# Nanobody designs against a Fusobacteriaceae FMN-binding domain protein

The starting design was a 124-residue nanobody modelled against a helical stretch and neighbouring strands of its target, an FMN-binding domain protein from Fusobacteriaceae. All structures and outcomes here are model predictions, plausible but unverified by experiment. Numbering is sequential along each chain and follows no antibody scheme.

Target sequence: MRKIDKIRRLGVVLFICSGIFTGFYEMATVLPEFKGKGQGFSGEVSVKVSMSGDEIKNIMVTSHGDTPEIAQMAIDNIIPEIIITQSIEVDDIGGATYTSRGIKEAVGNAIEKSKLL

Starting design: QVQLQESGGGLVQAGGSLKLSCTASGLTISDYTLGWFRQIARKKREFVASIGIIDDRTNYLDSVKGRFIISRDDAKNTLYLQMNSLKPEDTAVYYCAAVGLISGSPGNEATMYWGQGTQVTVSS

The predicted pose of the binder on its target:
């Protein structure tokens, strides 16, 4: 709901030279975002996943309850790996197994929601 | 200004080998997950291989596993793809890519950079 309203507010910003409309469009594009949740070591891991069709464009970890430095190690490695492979079927990060699984579960949860559109 | 520049593409006979290079400027490749993609005309871009930040973790497209080897030289800021036992099906434009989290970005937002592409043509 709110993401659709956000898209409508930002969806069309046209920078058009008068009389040259057919030559140039500049449109502010907001990709759909899907929230997902998973179980980390000490609490819930929450993500927002930006999608373009079936393609994952970005993943933001919005919250977690795990040890900051260990969680950051998982985030810094798992997120880029998921994005470049387009798959959550990536190995856990050694020393951050539960955070890694929480992130993968959360991203999978978000992707499943994107398929309901 | 981040730039990724591929080189080493060309024409090769089936069964031959090529080594692609991707030299980065404006970023330090040791901070990024790196990969190679390929695109055949009128098809979507296909993942080929990746190499991670920790322990040089690698992933490969099944059809290239055992034939292609991804590697990197952090001192030269260069990513490589050694392509062996090439097949006509490997004919494509090959792109390098880098993915990393923006330092200091709220929520650890990821950024992806692409190279310009280099043509690889494998003749029968």
């Amino acid at each position: 709901m709110r993401k659709i309203d956000k898209i409508r507010r930002l969806g069309v910003v046209l920078f058009i030279c008068s009389g040259i409309f057919t030559g140039f469009y500049e449109m502010a594009t907001v990709l759909p975002e899907f929230k997902g949740k998973g179980q980390g070591f000490s609490g819930e891991v929450s993500v927002k996943v930006s999608m373009s069709g079936d393609e994952i464009k970005n993943i933001m970890v919005t919250s977690h309850g795990d040890t900051p430095e260990i969680a950051q190690m998982a985030i810094d490695n798992i997120i880029p790996e998921i994005i470049i492979t387009q798959s959550i079927e990536v190995d856990d990060i050694g020393g951050a197994t539960y955070t890694s699984r929480g992130i993968k579960e959360a991203v999978g949860n978000a992707i499943e929601k994107s398929k309901l559109l | 200004q981040v730039q990724l520049q591929e080189s080493g593409g060309g024409l090769v006979q089936a069964g031959g080998s090529l080594k692609l290079s991707c030299t980065a400027s404006g970023l330090t490749i040791s901070d990024y997950t790196l990969g190679w993609f390929r695109q055949i005309a009128r098809k979507k871009r296909e993942f080929v291989a990746s190499i991670g930040i920790i322990d040089d973790r690698t992933n490969y497209l099944d059809s290239v596993k055992g034939r292609f080897i991804i590697s990197r030289d952090d001192a030269k800021n260069t990513l490589y793809l050694q392509m062996n036992s090439l097949k006509p099906e490997d004919t494509a434009v090959y792109y390098c890519a880098a993915v990393g989290l923006i330092s200091g970005s709220p929520g650890n937002e990821a950024t992806m950079y692409w190279g310009q592409g280099t043509q690889v043509t494998v003749s029968s």

The binder's Thr33, Phe37, Ser50 and Val99 gathered around target Ile84, with Phe47 on target Thr85. In CDR2, Arg57 and Asn59 met target Glu81. In CDR3, Leu101 lay against target Ile75 and Ile79, and the Ala110 backbone hydrogen-bonded to target Asn58. Every edit was made in the binder and compared with the reference, the best design up to that point.

Design 1. Arginine in place of Ser50, with proline in place of Glu109, was predicted to be very unfavorable for binding. Ser50 in CDR2 had rested on target Ile84, while Glu109 in CDR3 only grazed target Asn58. The model could not place the variant reliably. Arginine may have crowded Ile84, or proline may have distorted the loop.

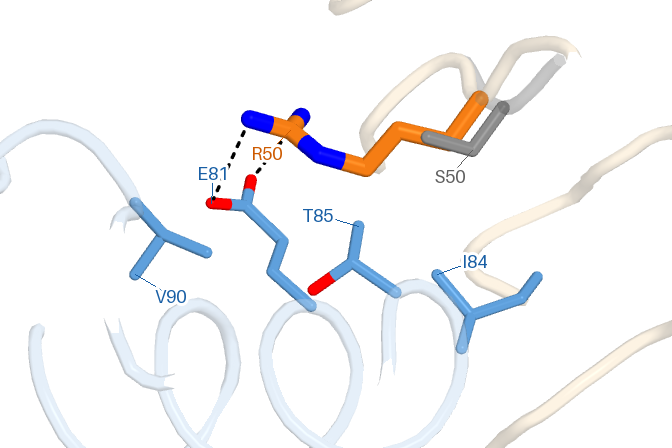
Arginine in place of Ser50 near target Glu81, Ile84 and Thr85, with the old side chain gray, the new one orange and target residues blue. Throughout, dashed lines are the polar contacts of just the one model drawn; the discussion ignores those that don't recur across predictions.

Design 2. Carrying histidine in place of Arg57, the modelled complex appeared far less stable than the reference. Arginine had formed a salt bridge with target Glu81 and hydrogen bonds to the backbone of target Asp91 and Asp92. Histidine still bonded to Glu81 and Asp91, but lost the salt bridge and the Asp92 bond. This acidic patch probably needed arginine's charge and reach.

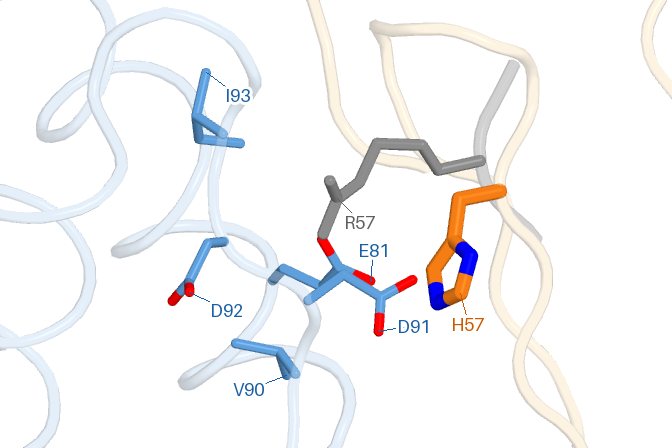
Histidine in place of Arg57, with target Glu81, Asp91 and Asp92.

Design 3. With threonine in place of Ile53, predicted affinity stayed about the same. This CDR2 isoleucine had only brushed target Asp76 and Asn77. Threonine hydrogen-bonded to Asn77, perhaps gaining little because water would otherwise satisfy both groups. The reference was unchanged.

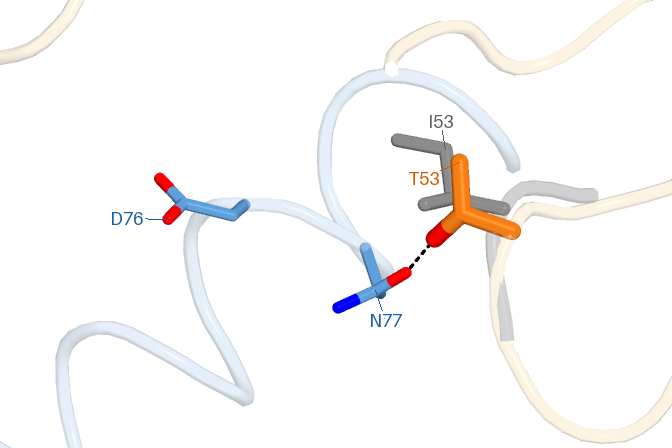
Threonine in place of Ile53, with target Asp76 and Asn77.

Design 4. Isoleucine in place of Thr33, with histidine in place of Arg57, was computed to be very unfavorable for binding. Thr33 in CDR1 had sat against target Pro80 and Ile84, and the variant had no dependable pose. Since His57 alone had caused a large setback, the isoleucine's effect remained unclear.

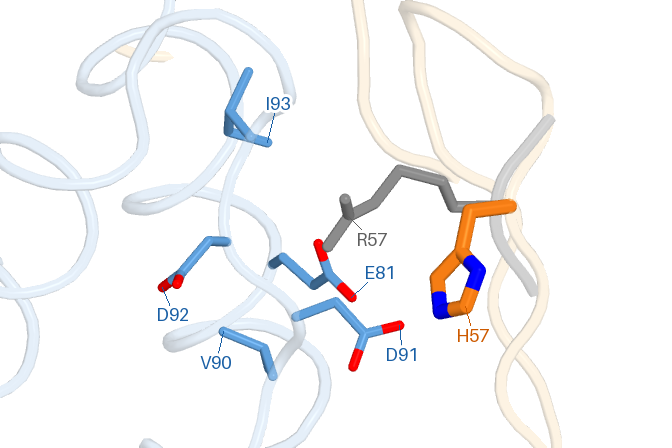
Histidine in place of Arg57, overlaid on the reference pose, with target Glu81, Asp91 and Asp92.

Design 5. Carrying threonine in place of Val99, the modelled complex appeared less stable than the reference. Both CDR3 side chains touched target Pro80 and Ile84. Threonine has nearly valine's shape, so the likely cost was putting a hydroxyl against a nonpolar surface.

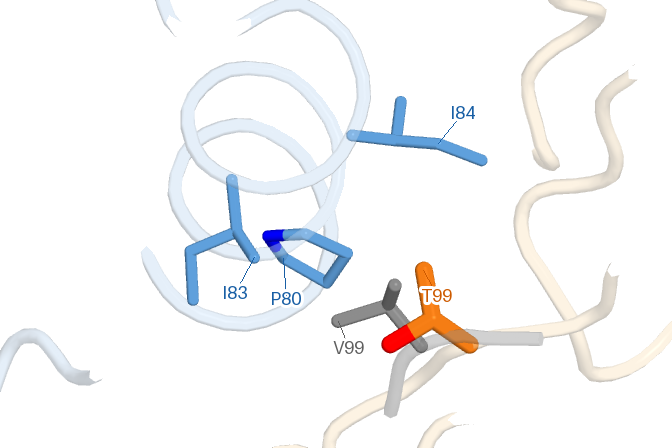
Threonine in place of Val99, with target Pro80, Ile83 and Ile84.

Design 6. With serine in place of Gly107 and tryptophan in place of Glu109, predicted affinity went up. The pose shifted. Where glutamate had hardly touched, tryptophan spread across target Glu33, Lys48, Ser50, Asn58, Ile59 and Met60. Serine, like the glycine before it, only skimmed target Met60. A broad ring covering the strands was a plausible explanation, although neither edit was tested alone. This design became the reference.

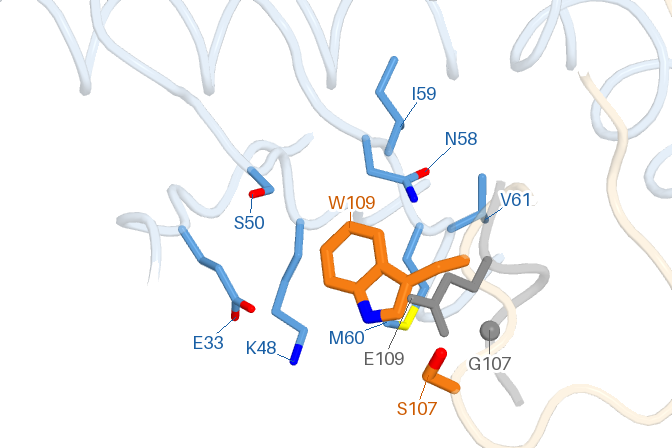
Serine in place of Gly107 and tryptophan in place of Glu109, with target Glu33, Lys48, Ser50 and Asn58 to Val61.

Design 7. Arginine in place of Gly35, with leucine in place of Ser107, was predicted to be very unfavorable for binding. Gly35 in CDR1 had lain just within reach of target Ile84, and Ser107 near target Met60. No convincing pose emerged. Either larger side chain may have lacked room.

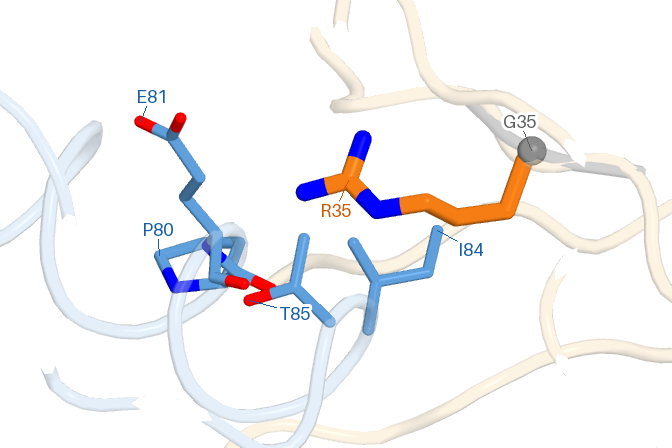
Arginine in place of Gly35, overlaid on the reference pose, with target Pro80, Glu81 and Ile84.

Design 8. Carrying arginine in place of Ile102 and glutamine in place of Asn108, the modelled complex appeared more stable than the reference. Neither residue at CDR3 position 102 held a steady target contact, and glutamine grazed target Ile59 and Met60 as asparagine had. The contacts did not explain the gain. Both edits were carried forward.

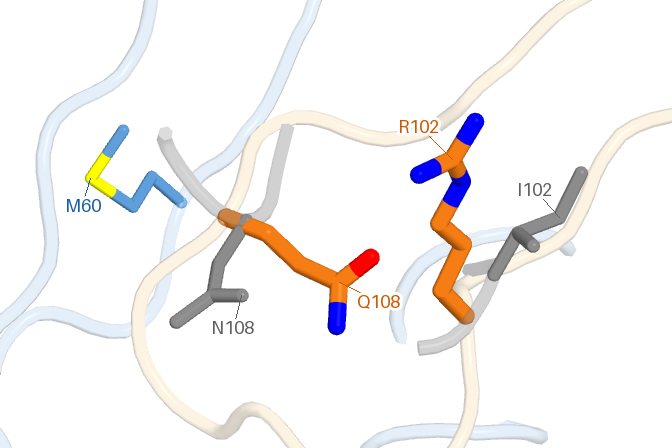
Arginine in place of Ile102 and glutamine in place of Asn108, with target Met60.

Design 9. With glycine in place of Asp55, predicted affinity rose. Neither residue held a steady target contact, but their CDR2 neighbours changed. Arg57 gained packing on target Ile93 and Ser50 regained it on target Ile84, while Ile54 lost target Met73 and a backbone hydrogen bond to target Asn77. Glycine may have let the loop settle, or removed a negative charge facing an acidic region. This design became the reference.

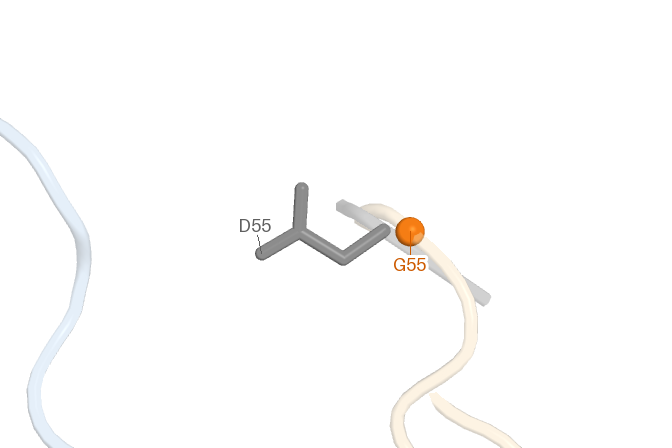
Glycine in place of Asp55, with no target residue close enough to draw.

Design 10. Arginine in place of Val99, with threonine in place of Gln108, was computed to be very unfavorable for binding. Valine had by then nestled against target Pro80, Ile83 and Ile84, whereas Gln108 only brushed the strands. The variant's placement was uncertain. A charge in that nonpolar patch was the likelier cause, though it was not isolated here.

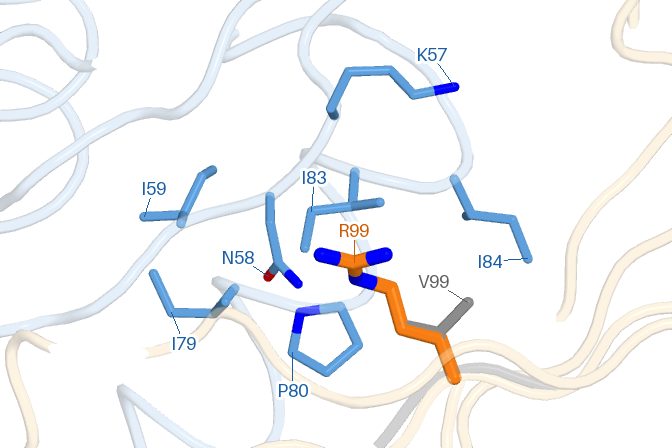
Arginine in place of Val99, overlaid on the reference pose, with target Pro80, Ile83 and Ile84.

Design 11. Carrying glutamine in place of Ile53, the modelled complex appeared about as stable as the reference. Glutamine turned a glancing contact into a hydrogen bond with the backbone of target Asp76, and the binder's Leu101 picked up target Ile79. As with threonine, a polar bond here seemed to add little, and the edit was not kept.

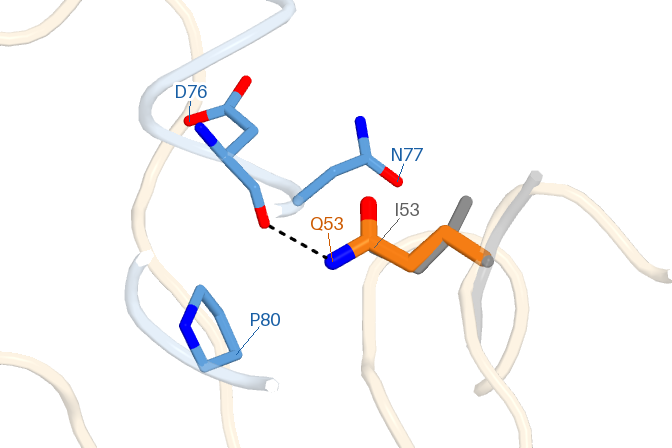
Glutamine in place of Ile53, with target Asp76, Asn77 and Pro80.

Design 12. With tryptophan in place of Gln108 and histidine in place of Trp109, predicted affinity went down. Trp108 reached target Val61, His64, Gln72 and Ile75, hydrogen-bonding to Gln72, but His109 covered only target Asn58 and Met60. The binder's Val99 lost target Ile83, and Ser107 lost hydrogen bonds it had by then formed to the backbone of target Val61 and Thr62. The new contacts apparently could not offset these losses.

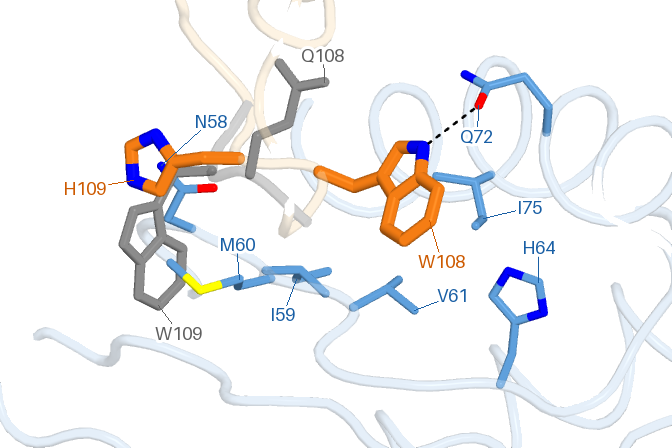
Tryptophan in place of Gln108 and histidine in place of Trp109, with target Asn58, Met60, Val61, His64, Gln72 and Ile75.

Design 13. Leucine in place of Gly35, with asparagine in place of Leu101, was predicted to be very unfavorable for binding. The model found no reliable pose. Leucine added bulk where glycine had grazed target Ile84, and asparagine replaced a nonpolar contact with target Ile75. Either could have been responsible.

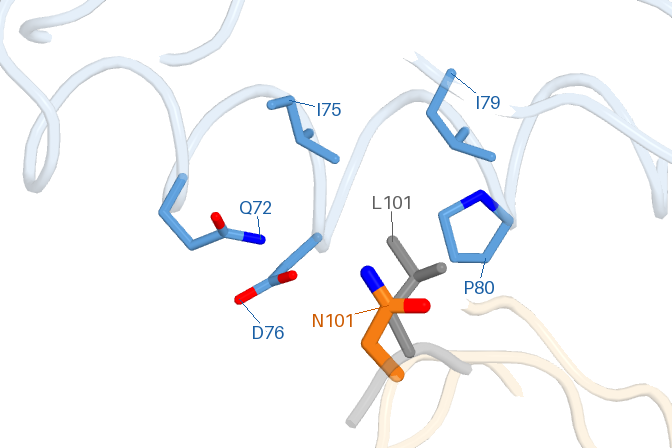
Asparagine in place of Leu101, overlaid on the reference pose, with target Ile75, Asp76 and Ile79.

Design 14. Carrying asparagine in place of Ile54 and tyrosine in place of Gly100, the modelled complex appeared less stable than the reference. Ile54 had leaned on target Asn77, and Gly100 in CDR3 had skimmed target Pro80. Neither replacement kept a steady contact, although the binder's Leu101 gained target Ile79. Lost packing or a strained CDR3 might explain the decline.

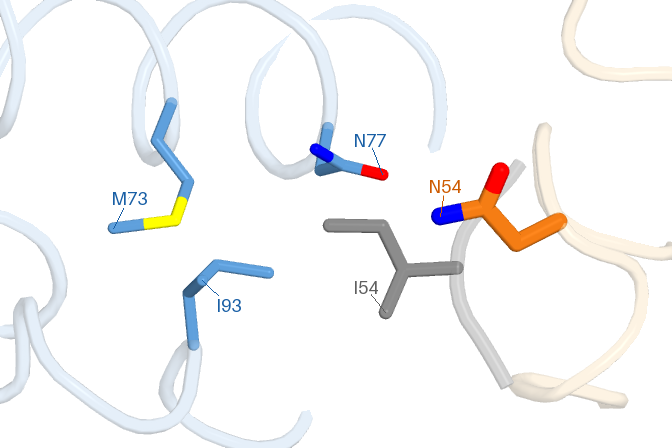
Asparagine in place of Ile54, with target Met73, Asn77 and Ile93.

Design 15. With lysine in place of Val99, predicted affinity fell sharply. Valine's fit against target Pro80, Ile83 and Ile84 gave way to an unresolved pose. Together with the threonine and arginine variants, this suggested that the site needed a compact, nonpolar side chain.

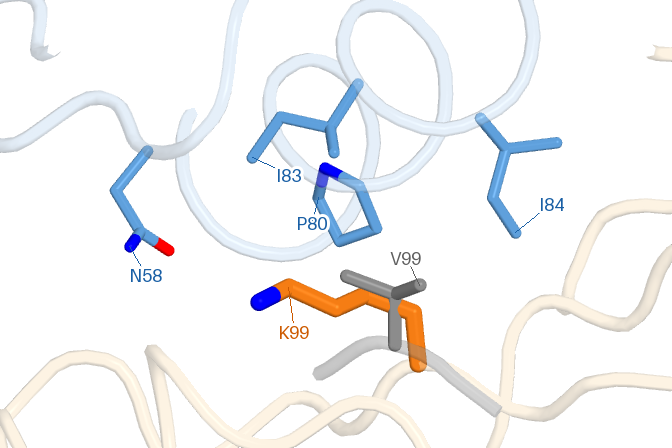
Lysine in place of Val99, with target Asn58, Pro80, Ile83 and Ile84.

The best design overall was design 9, carrying Gly55, Arg102, Ser107, Gln108 and Trp109. Its modelled interface was confident, and it was predicted to bind far better than the start.

Final design: QVQLQESGGGLVQAGGSLKLSCTASGLTISDYTLGWFRQIARKKREFVASIGIIGDRTNYLDSVKGRFIISRDDAKNTLYLQMNSLKPEDTAVYYCAAVGLRSGSPSQWATMYWGQGTQVTVSS

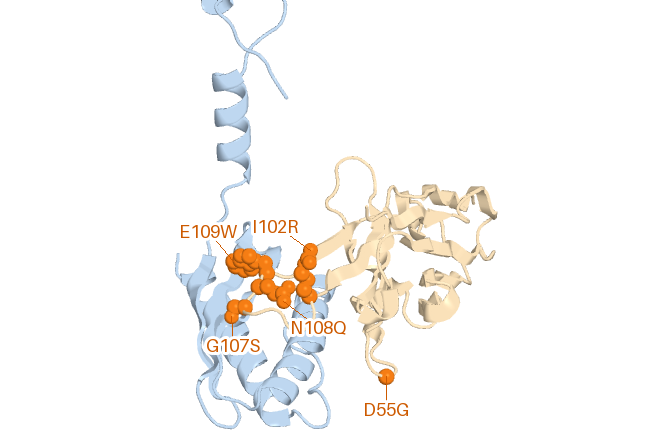
The final complex, with the target pale blue, the binder pale orange and side chains that differ from the start as orange spheres.

The predictions favored a binder that covered target Pro80, Ile83 and Ile84 with a compact, nonpolar Val99, flanked by Thr33, Phe37, Phe47 and Ser50. They favored long, positively charged Arg57 at target Glu81 and the Asp91 to Ile93 loop, with Asn59 also bonding to Glu81. On the strands, the preferred arrangement had broad, aromatic Trp109 around target Asn58 to Met60 and small, polar Ser107 bonding to the target backbone. Gly55 helped without a contact of its own, and position 53 was tolerant.

The predictions disfavored polar or charged side chains at binder position 99 and histidine at 57. Evidence from paired edits also argued, less firmly, against adding bulk at 35 or 50, shrinking Trp109, or making Ile54 or Leu101 polar.